The surface covered by this 63-residue minibinder lay on a RelE/ParE family toxin from a type II toxin-antitoxin system of Coriobacteriia. It comprised the exposed edge of a β-sheet, the neighboring helices and the first few residues of the chain.

Target sequence: MAEAQQEYRDIVGYLVSMSRSEQAARNFMEEFDKQVNLVAENPELYGLSRVPELAERGYRCAPMNNYIALYKVADGQIVVCRIVHKSRDYARLL

Starting binder: MVRVRVRDGIAMATIYGNGGGSLIVPVIRRIPDPSDEDLAAFVRSAVRAAERVVREEREAAAR

Folding the sequences together gives this model.
């Protein structure tokens, strides 16, 4: 199973090399930090996933431009489990 | 192994599960102006939360 930390690194690497844009990679990293700050201030800012299996497991979705972070709230802490591209989100959630 | 970073009042723990094949996940909590004791408590709580999530994901995958 892929880790959110590895997915973060893969996305940054993809944006630098395939899009040939360091600015796109910086924008992603800035958006990640922004959403982490927002969610850290209010862990329930985003609702549970609309996918029943993910909702049952407590997943919430934080948007990050073209990506989303799947996270859970445990003991007042944010556990980021996956980071996936929003266009593929539905196919991978199954 | 746990690495901790604090920036803008946000603590982030990156937990490496290299000893047992555990999932590596960022765990995040807002702790403005943390003391050393605040960070130590955060690390312990973050490890527990990460272990719970990893266990739950393994159980879901086994179904």

All structures and binding outcomes described here were estimated by computation, and none was measured.

In the starting model, the binder's third strand ran along the target's sheet, with binder P26 and I28 making backbone hydrogen bonds to target V80 and I78. The binder's helix lay over target K72, A74, Q77 and V79, while its first two strands reached the target helix bearing D33, N37 and A40. Each mutant was made from, and compared with, the best binder up to that point, called the working design.

## Mutant 1: I28H

When I28H was made in the binder, predicted binding went down. The isoleucine, on the third strand, had rested against target V36 and I78, and with histidine there the binder could not be placed reliably. A flat, polar ring was probably a poor partner for those aliphatic side chains. The starting binder remained the working design.

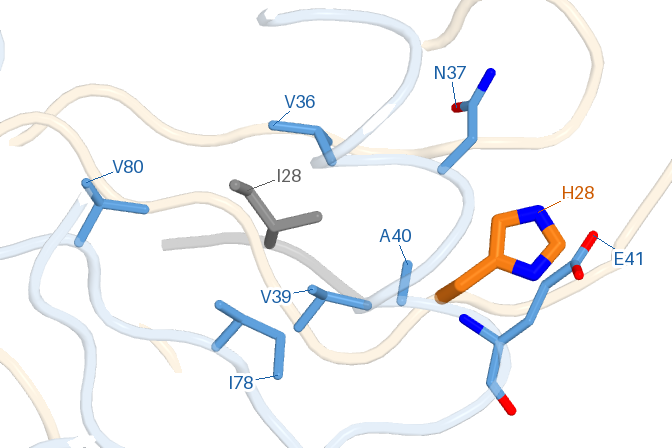
I28H laid onto the earlier pose, with the old side chain gray, the new one orange and target residues, including V36, A40 and I78, blue. Only one of the repeated predictions is pictured each time, with dashes for its possible hydrogen bonds; the discussion ignores those that don't recur across predictions.

## Mutant 2: R7K/I10K

The computed verdict on R7K/I10K was reduced binding, and the pair was set aside. Binder R7, on the first strand, had formed a salt bridge with target D33, and binder I10, on the second, had covered target N37 and A40. The mutant's pose was uncertain. Losing arginine's broad hydrogen-bonding group or putting a charge at a nonpolar contact could each have been responsible.

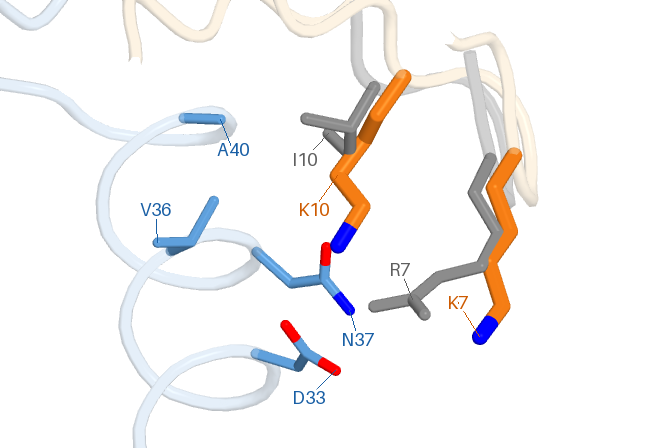
R7K/I10K overlaid on the earlier pose beside target D33, V36, N37 and A40.

## Mutant 3: A46E/A60E

The predicted affinity conferred by A46E/A60E trailed that of the working design by a wide margin. In the binder's helix, the backbone of A46 had hydrogen-bonded to target Q77, while A60 had only grazed target R57. No dependable pose emerged, and both alanines were kept. Glutamate may have crowded the close approach at position 46, although neither change was tested alone.

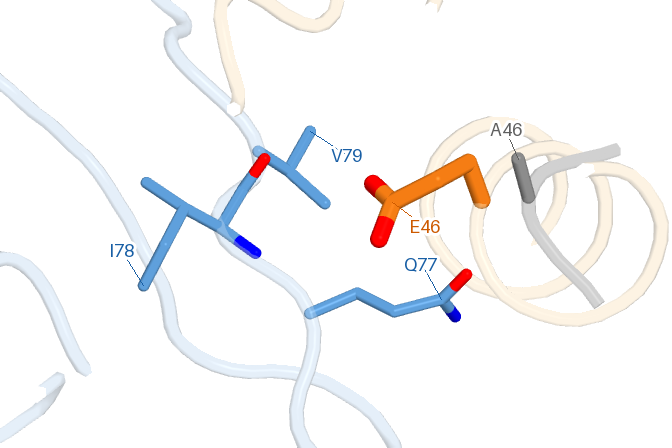
A46E overlaid on the earlier pose beside target Q77, I78 and V79.

## Mutant 4: R29V/V53I

Introducing R29V/V53I brought a decline in modelled binding, so neither change was kept. On the binder's third strand, R29 had hydrogen-bonded to the backbone of target D75 and G76 and leaned on Q77. In its helix, V53 had met target K72 and V79. Valine could not supply arginine's side-chain hydrogen bonds, and isoleucine added bulk, but the uncertain model did not show which mattered.

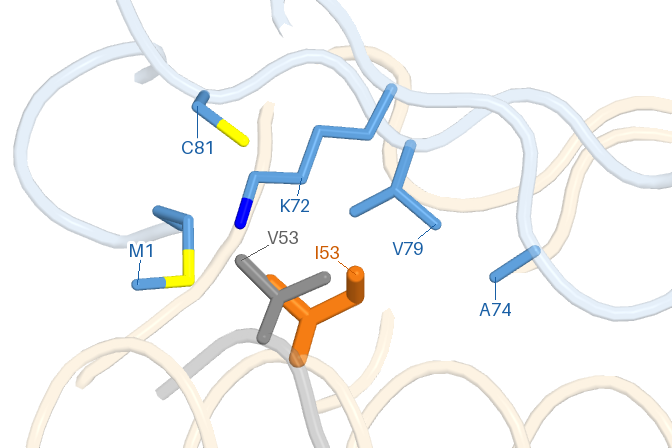
V53I with target K72, A74, V79 and C81.

## Mutant 5: V27F/I28L

For V27F/I28L, the predicted effect on binding was unfavorable, and the working design stood. These neighbors pointed to opposite faces of the binder's third strand, V27 toward target Q77 and V79, and I28 toward target V36 and I78. The mutant had no trustworthy pose. Both replacements were hydrophobic, which suggested that shape, or the strand preference of β-branched residues, also mattered.

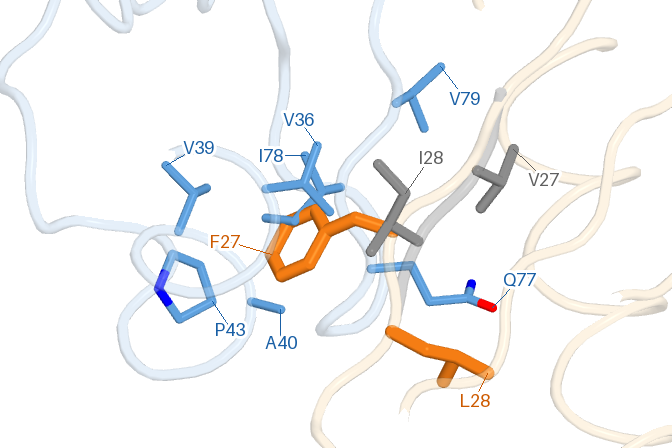
V27F/I28L overlaid on the earlier pose beside target V36, A40, Q77, I78 and V79.

## Mutant 6: V27T

With V27T in the binder, expected binding fell, and valine was retained. Threonine has nearly the same shape but replaces a methyl group with a hydroxyl. Its contacts could not be assigned with confidence, yet the result implied that the site beside target Q77 and V79 preferred a nonpolar side chain.

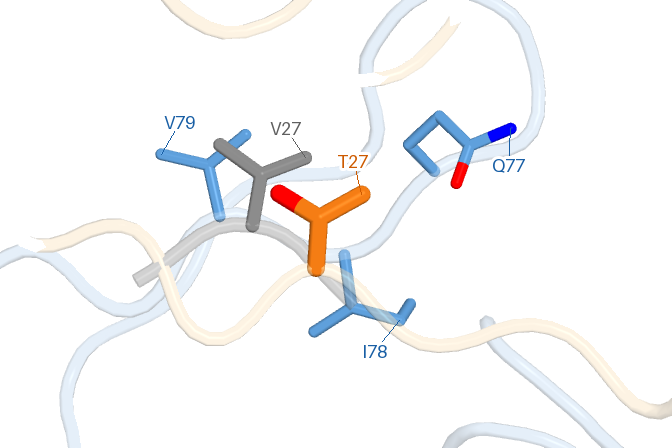
V27T with target Q77, I78 and V79.

## Mutant 7: I28V

The verdict on I28V was weaker predicted binding, with an uncertain pose, so isoleucine stayed. Valine preserved the β-branching and hydrophobicity of binder I28 but was one carbon shorter. Isoleucine's extra reach toward target V36 and I78 therefore appeared to count.

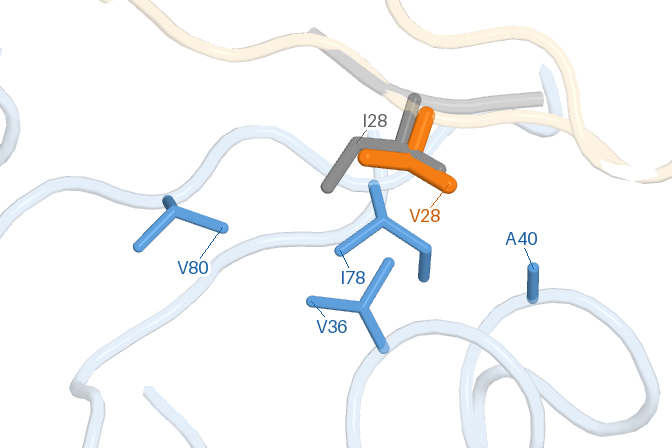
I28V with target V36, A40, I78 and V80.

## Mutant 8: A46S/E57K

The computed affinity of A46S/E57K fell short of that of the working design, and the mutant was dropped. Binder E57 had formed salt bridges with target R57 and K72 and a hydrogen bond with target Y59. Lysine would bring like charges together there, a plausible cause of the decline. However, the pose was unresolved, and the hydroxyl added at binder position 46, near target Q77, may also have contributed.

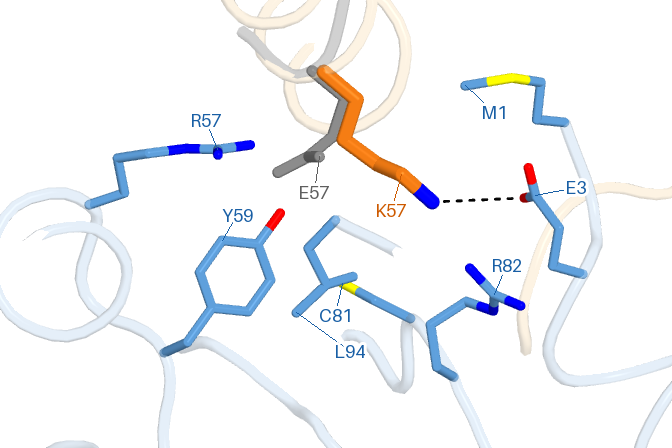
E57K with target R57, Y59, C81 and R82.

## Mutant 9: P26S

Introducing P26S produced no real shift in predicted binding, and proline was kept. Binder P26 had nestled against target A4 and V80. Serine gave up that packing but hydrogen-bonded to target Q5 and preserved the backbone bond to V80. Farther along the strand, binder R29 lost its bond to target D75, and binder R30 its contact with target A40 and E41. Gains and losses apparently balanced.

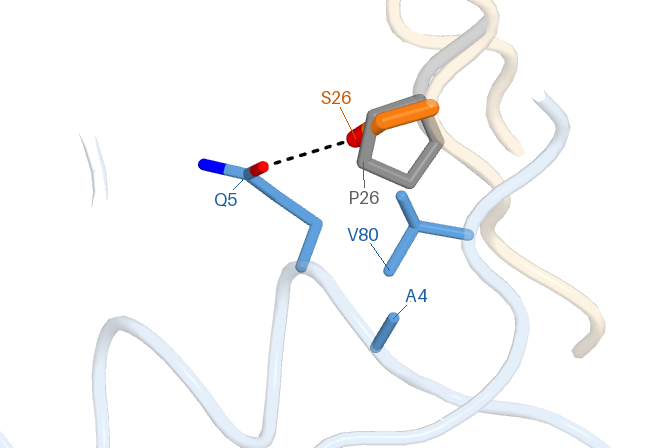
P26S with target A4, Q5 and V80.

## Mutant 10: F42L

The effect of F42L was strongly unfavorable for modelled binding, and the change was discarded. F42, in the binder's helix, had lain against target Q77, and the leucine mutant found no convincing pose. That contact alone hardly explained so large a loss. The aromatic ring may also have supported the binder's own fold.

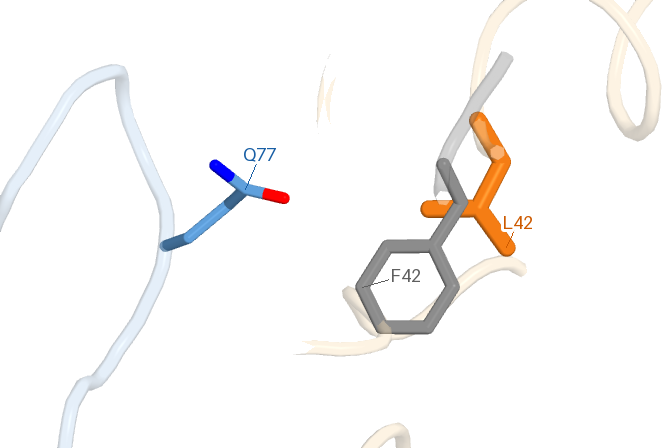
F42L overlaid on the earlier pose beside target Q77.

## Mutant 11: I24S

When I24S was made, predicted binding rose sharply. The isoleucine, on the binder's third strand, had merely brushed target E3, A4 and Q5. Serine formed backbone-to-backbone hydrogen bonds with target A2, A4 and Q5, sat against Q5 and bonded to the backbone of Q6. Binder Y16 also gained contact with target Q5 and a hydrogen bond to target R9. The small polar residue probably let the start of the target chain draw close enough to pair. This mutant became the working design.

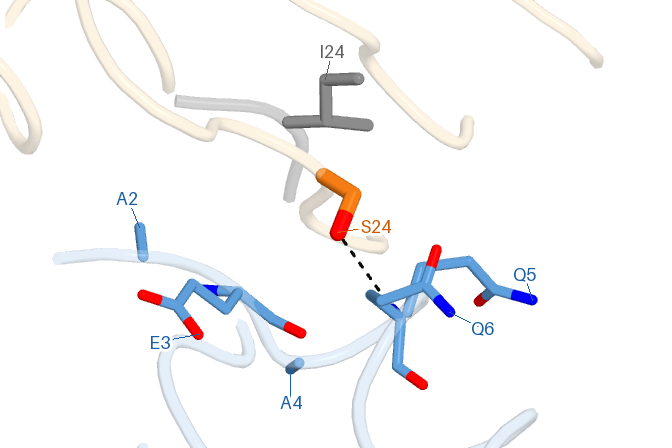
I24S with target A2, E3, A4, Q5 and Q6.

## Mutant 12: I28R

The computed verdict on I28R was greatly reduced binding, without a credible pose, and the change was rejected. A long, charged side chain had replaced the binder's contact with target V36 and I78. Together with histidine and valine, arginine pointed to a hydrophobic site closely matched to isoleucine.

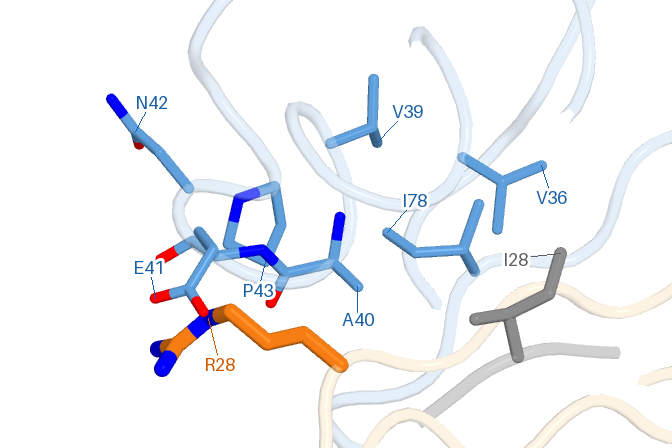
I28R overlaid on the earlier pose beside target V36, V39, A40 and I78.

## Mutant 13: I10V/L23M

The predicted affinity conferred by I10V/L23M exceeded that of the working design, and both changes were carried forward. Binder V10 covered target N37 and A40 as isoleucine had, while binder M23, on the third strand, skimmed target A2 as leucine had. The contacts thus did not explain the gain, and neither change could be credited alone.

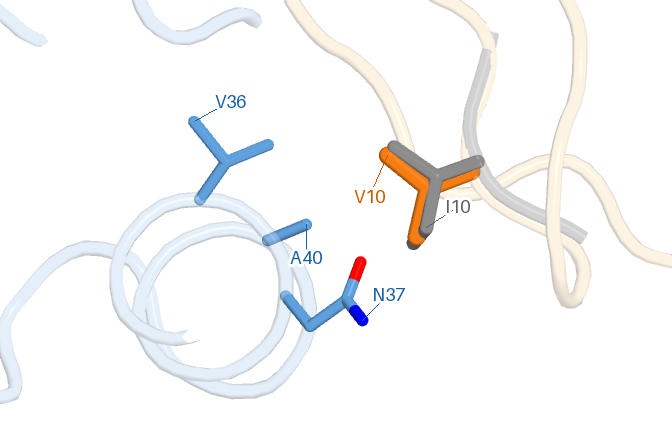
I10V with target V36, N37 and A40.

## Mutant 14: V27D/E56D

Introducing V27D/E56D led to a steep decline in expected binding, and neither change was adopted. Aspartate put a charge where binder V27 had met target Q77 and V79, and it shortened the side chain by which binder E56 had formed a salt bridge with target K72. The threonine result made position 27 a likely contributor, but the mutant could not be reliably positioned and the two effects were not separated.

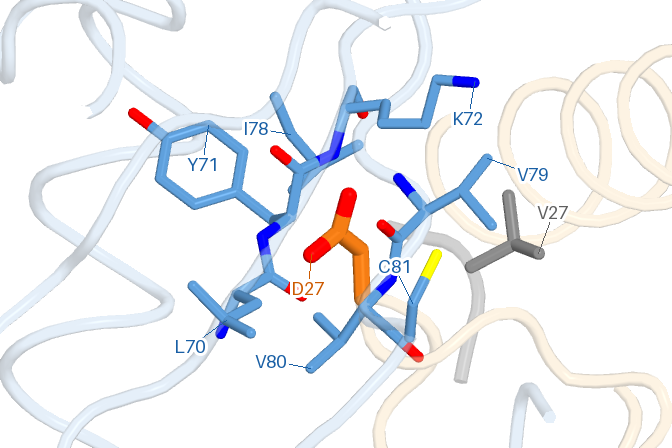
V27D overlaid on the earlier pose beside target K72, I78, V79 and V80.

## Mutant 15: V27A

For V27A, the modelled effect on binding was highly unfavorable, and valine again stayed. The pose was doubtful, but alanine would offer little surface to target Q77 and V79 and is less suited to a strand. Binder position 27 seemed to need sufficient bulk as well as nonpolar character.

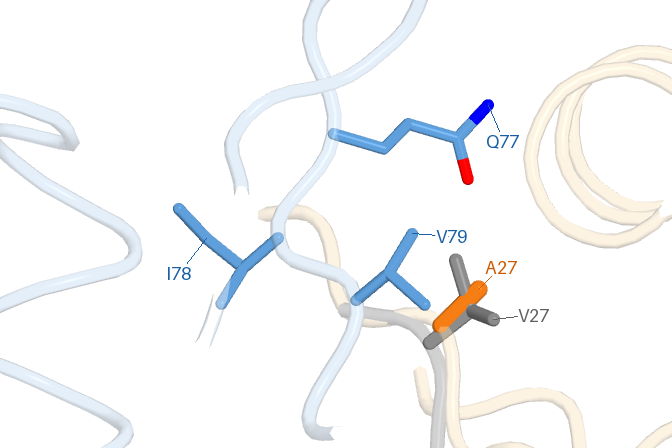
V27A with target Q77, I78 and V79.

## Mutant 16: R29Q

With R29Q in the binder, predicted binding stayed about level, and arginine was retained. Binder R29 had bonded to the backbone of target D75 and rested on Q77. Glutamine kept the Q77 contact and hydrogen-bonded to that residue instead. Binder S24 lost a bond to target E3 and its packing with Q5, and binder S45 lost its backbone bond to target Q77. A positive charge at position 29 appeared dispensable.

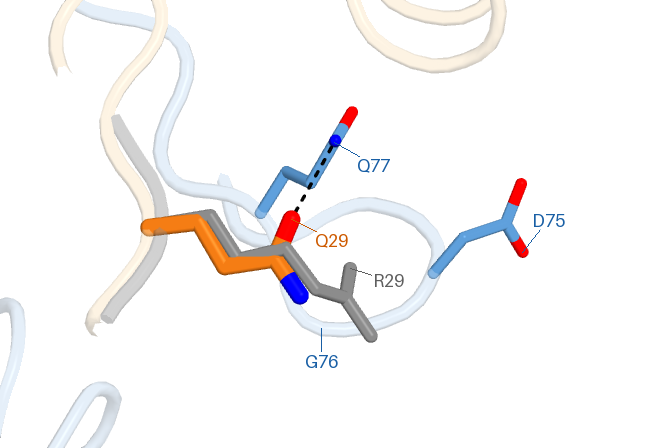
R29Q with target D75, G76 and Q77.

## Mutant 17: R3E/M23Y

The verdict on R3E/M23Y was improved predicted binding, and both changes entered the working design. Binder Y23 settled against target A2, which methionine had scarcely reached, although binder S24 lost its bond to the backbone of target E3. Binder position 3, on the first strand, made no lasting target contact before or after. The broad tyrosine ring offered a plausible explanation, but an indirect effect of the charge reversal could not be excluded.

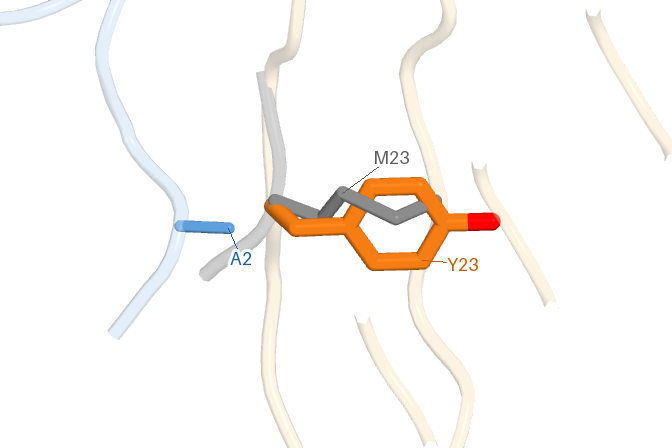
M23Y with target A2.

## Mutant 18: P26F

The computed affinity conferred by P26F roughly equalled that of the working design, so proline remained. Phenylalanine kept the packing and backbone bond with target V80 and also reached target A4, Q5, Y8 and F32. Meanwhile, hydrogen bonds from binder Y16 to target R9 and from binder A46 to target Q77 disappeared. As with serine at this position, new local contacts may have been offset elsewhere.

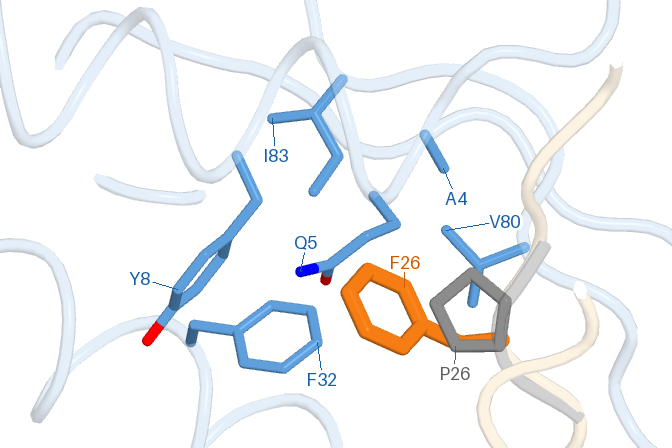
P26F with target A4, Q5, Y8, F32 and V80.

## The resulting design and the target's preferences

The best design overall was mutant 17, which carried R3E/I10V/L23Y/I24S relative to the starting binder and was predicted to bind far better.

Final binder: MVEVRVRDGVAMATIYGNGGGSYSVPVIRRIPDPSDEDLAAFVRSAVRAAERVVREEREAAAR

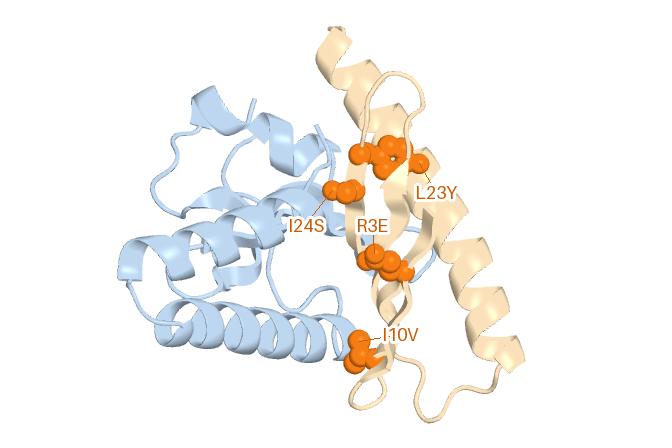
The whole final complex, with the target pale blue, the binder pale orange and the side chains that differ from the start as orange spheres.

The predictions favored a binder strand paired with target I78 and V80, with closely fitted hydrophobic side chains on both faces: valine at position 27 against target Q77 and V79, and isoleucine at 28 against target V36 and I78. They strongly favored a small polar serine at binder position 24, where the target's N-terminal segment offered backbone hydrogen bonds. Binder Y23 against target A2 and binder V10 against target N37 and A40 belonged to the best combination, though each arrived with another change. Binder position 26 tolerated serine or phenylalanine with its backbone bond intact, and 29 tolerated glutamine.

Around that strand, the predictions favored keeping the binder's aromatic F42 and, on the less direct evidence of paired changes, a small residue at 46, arginine at 7 facing target D33, and glutamates at 56 and 57 facing the target's basic K72 and R57. The changes to avoid most clearly were leucine at binder position 42 and polar, charged or smaller side chains at 27 and 28.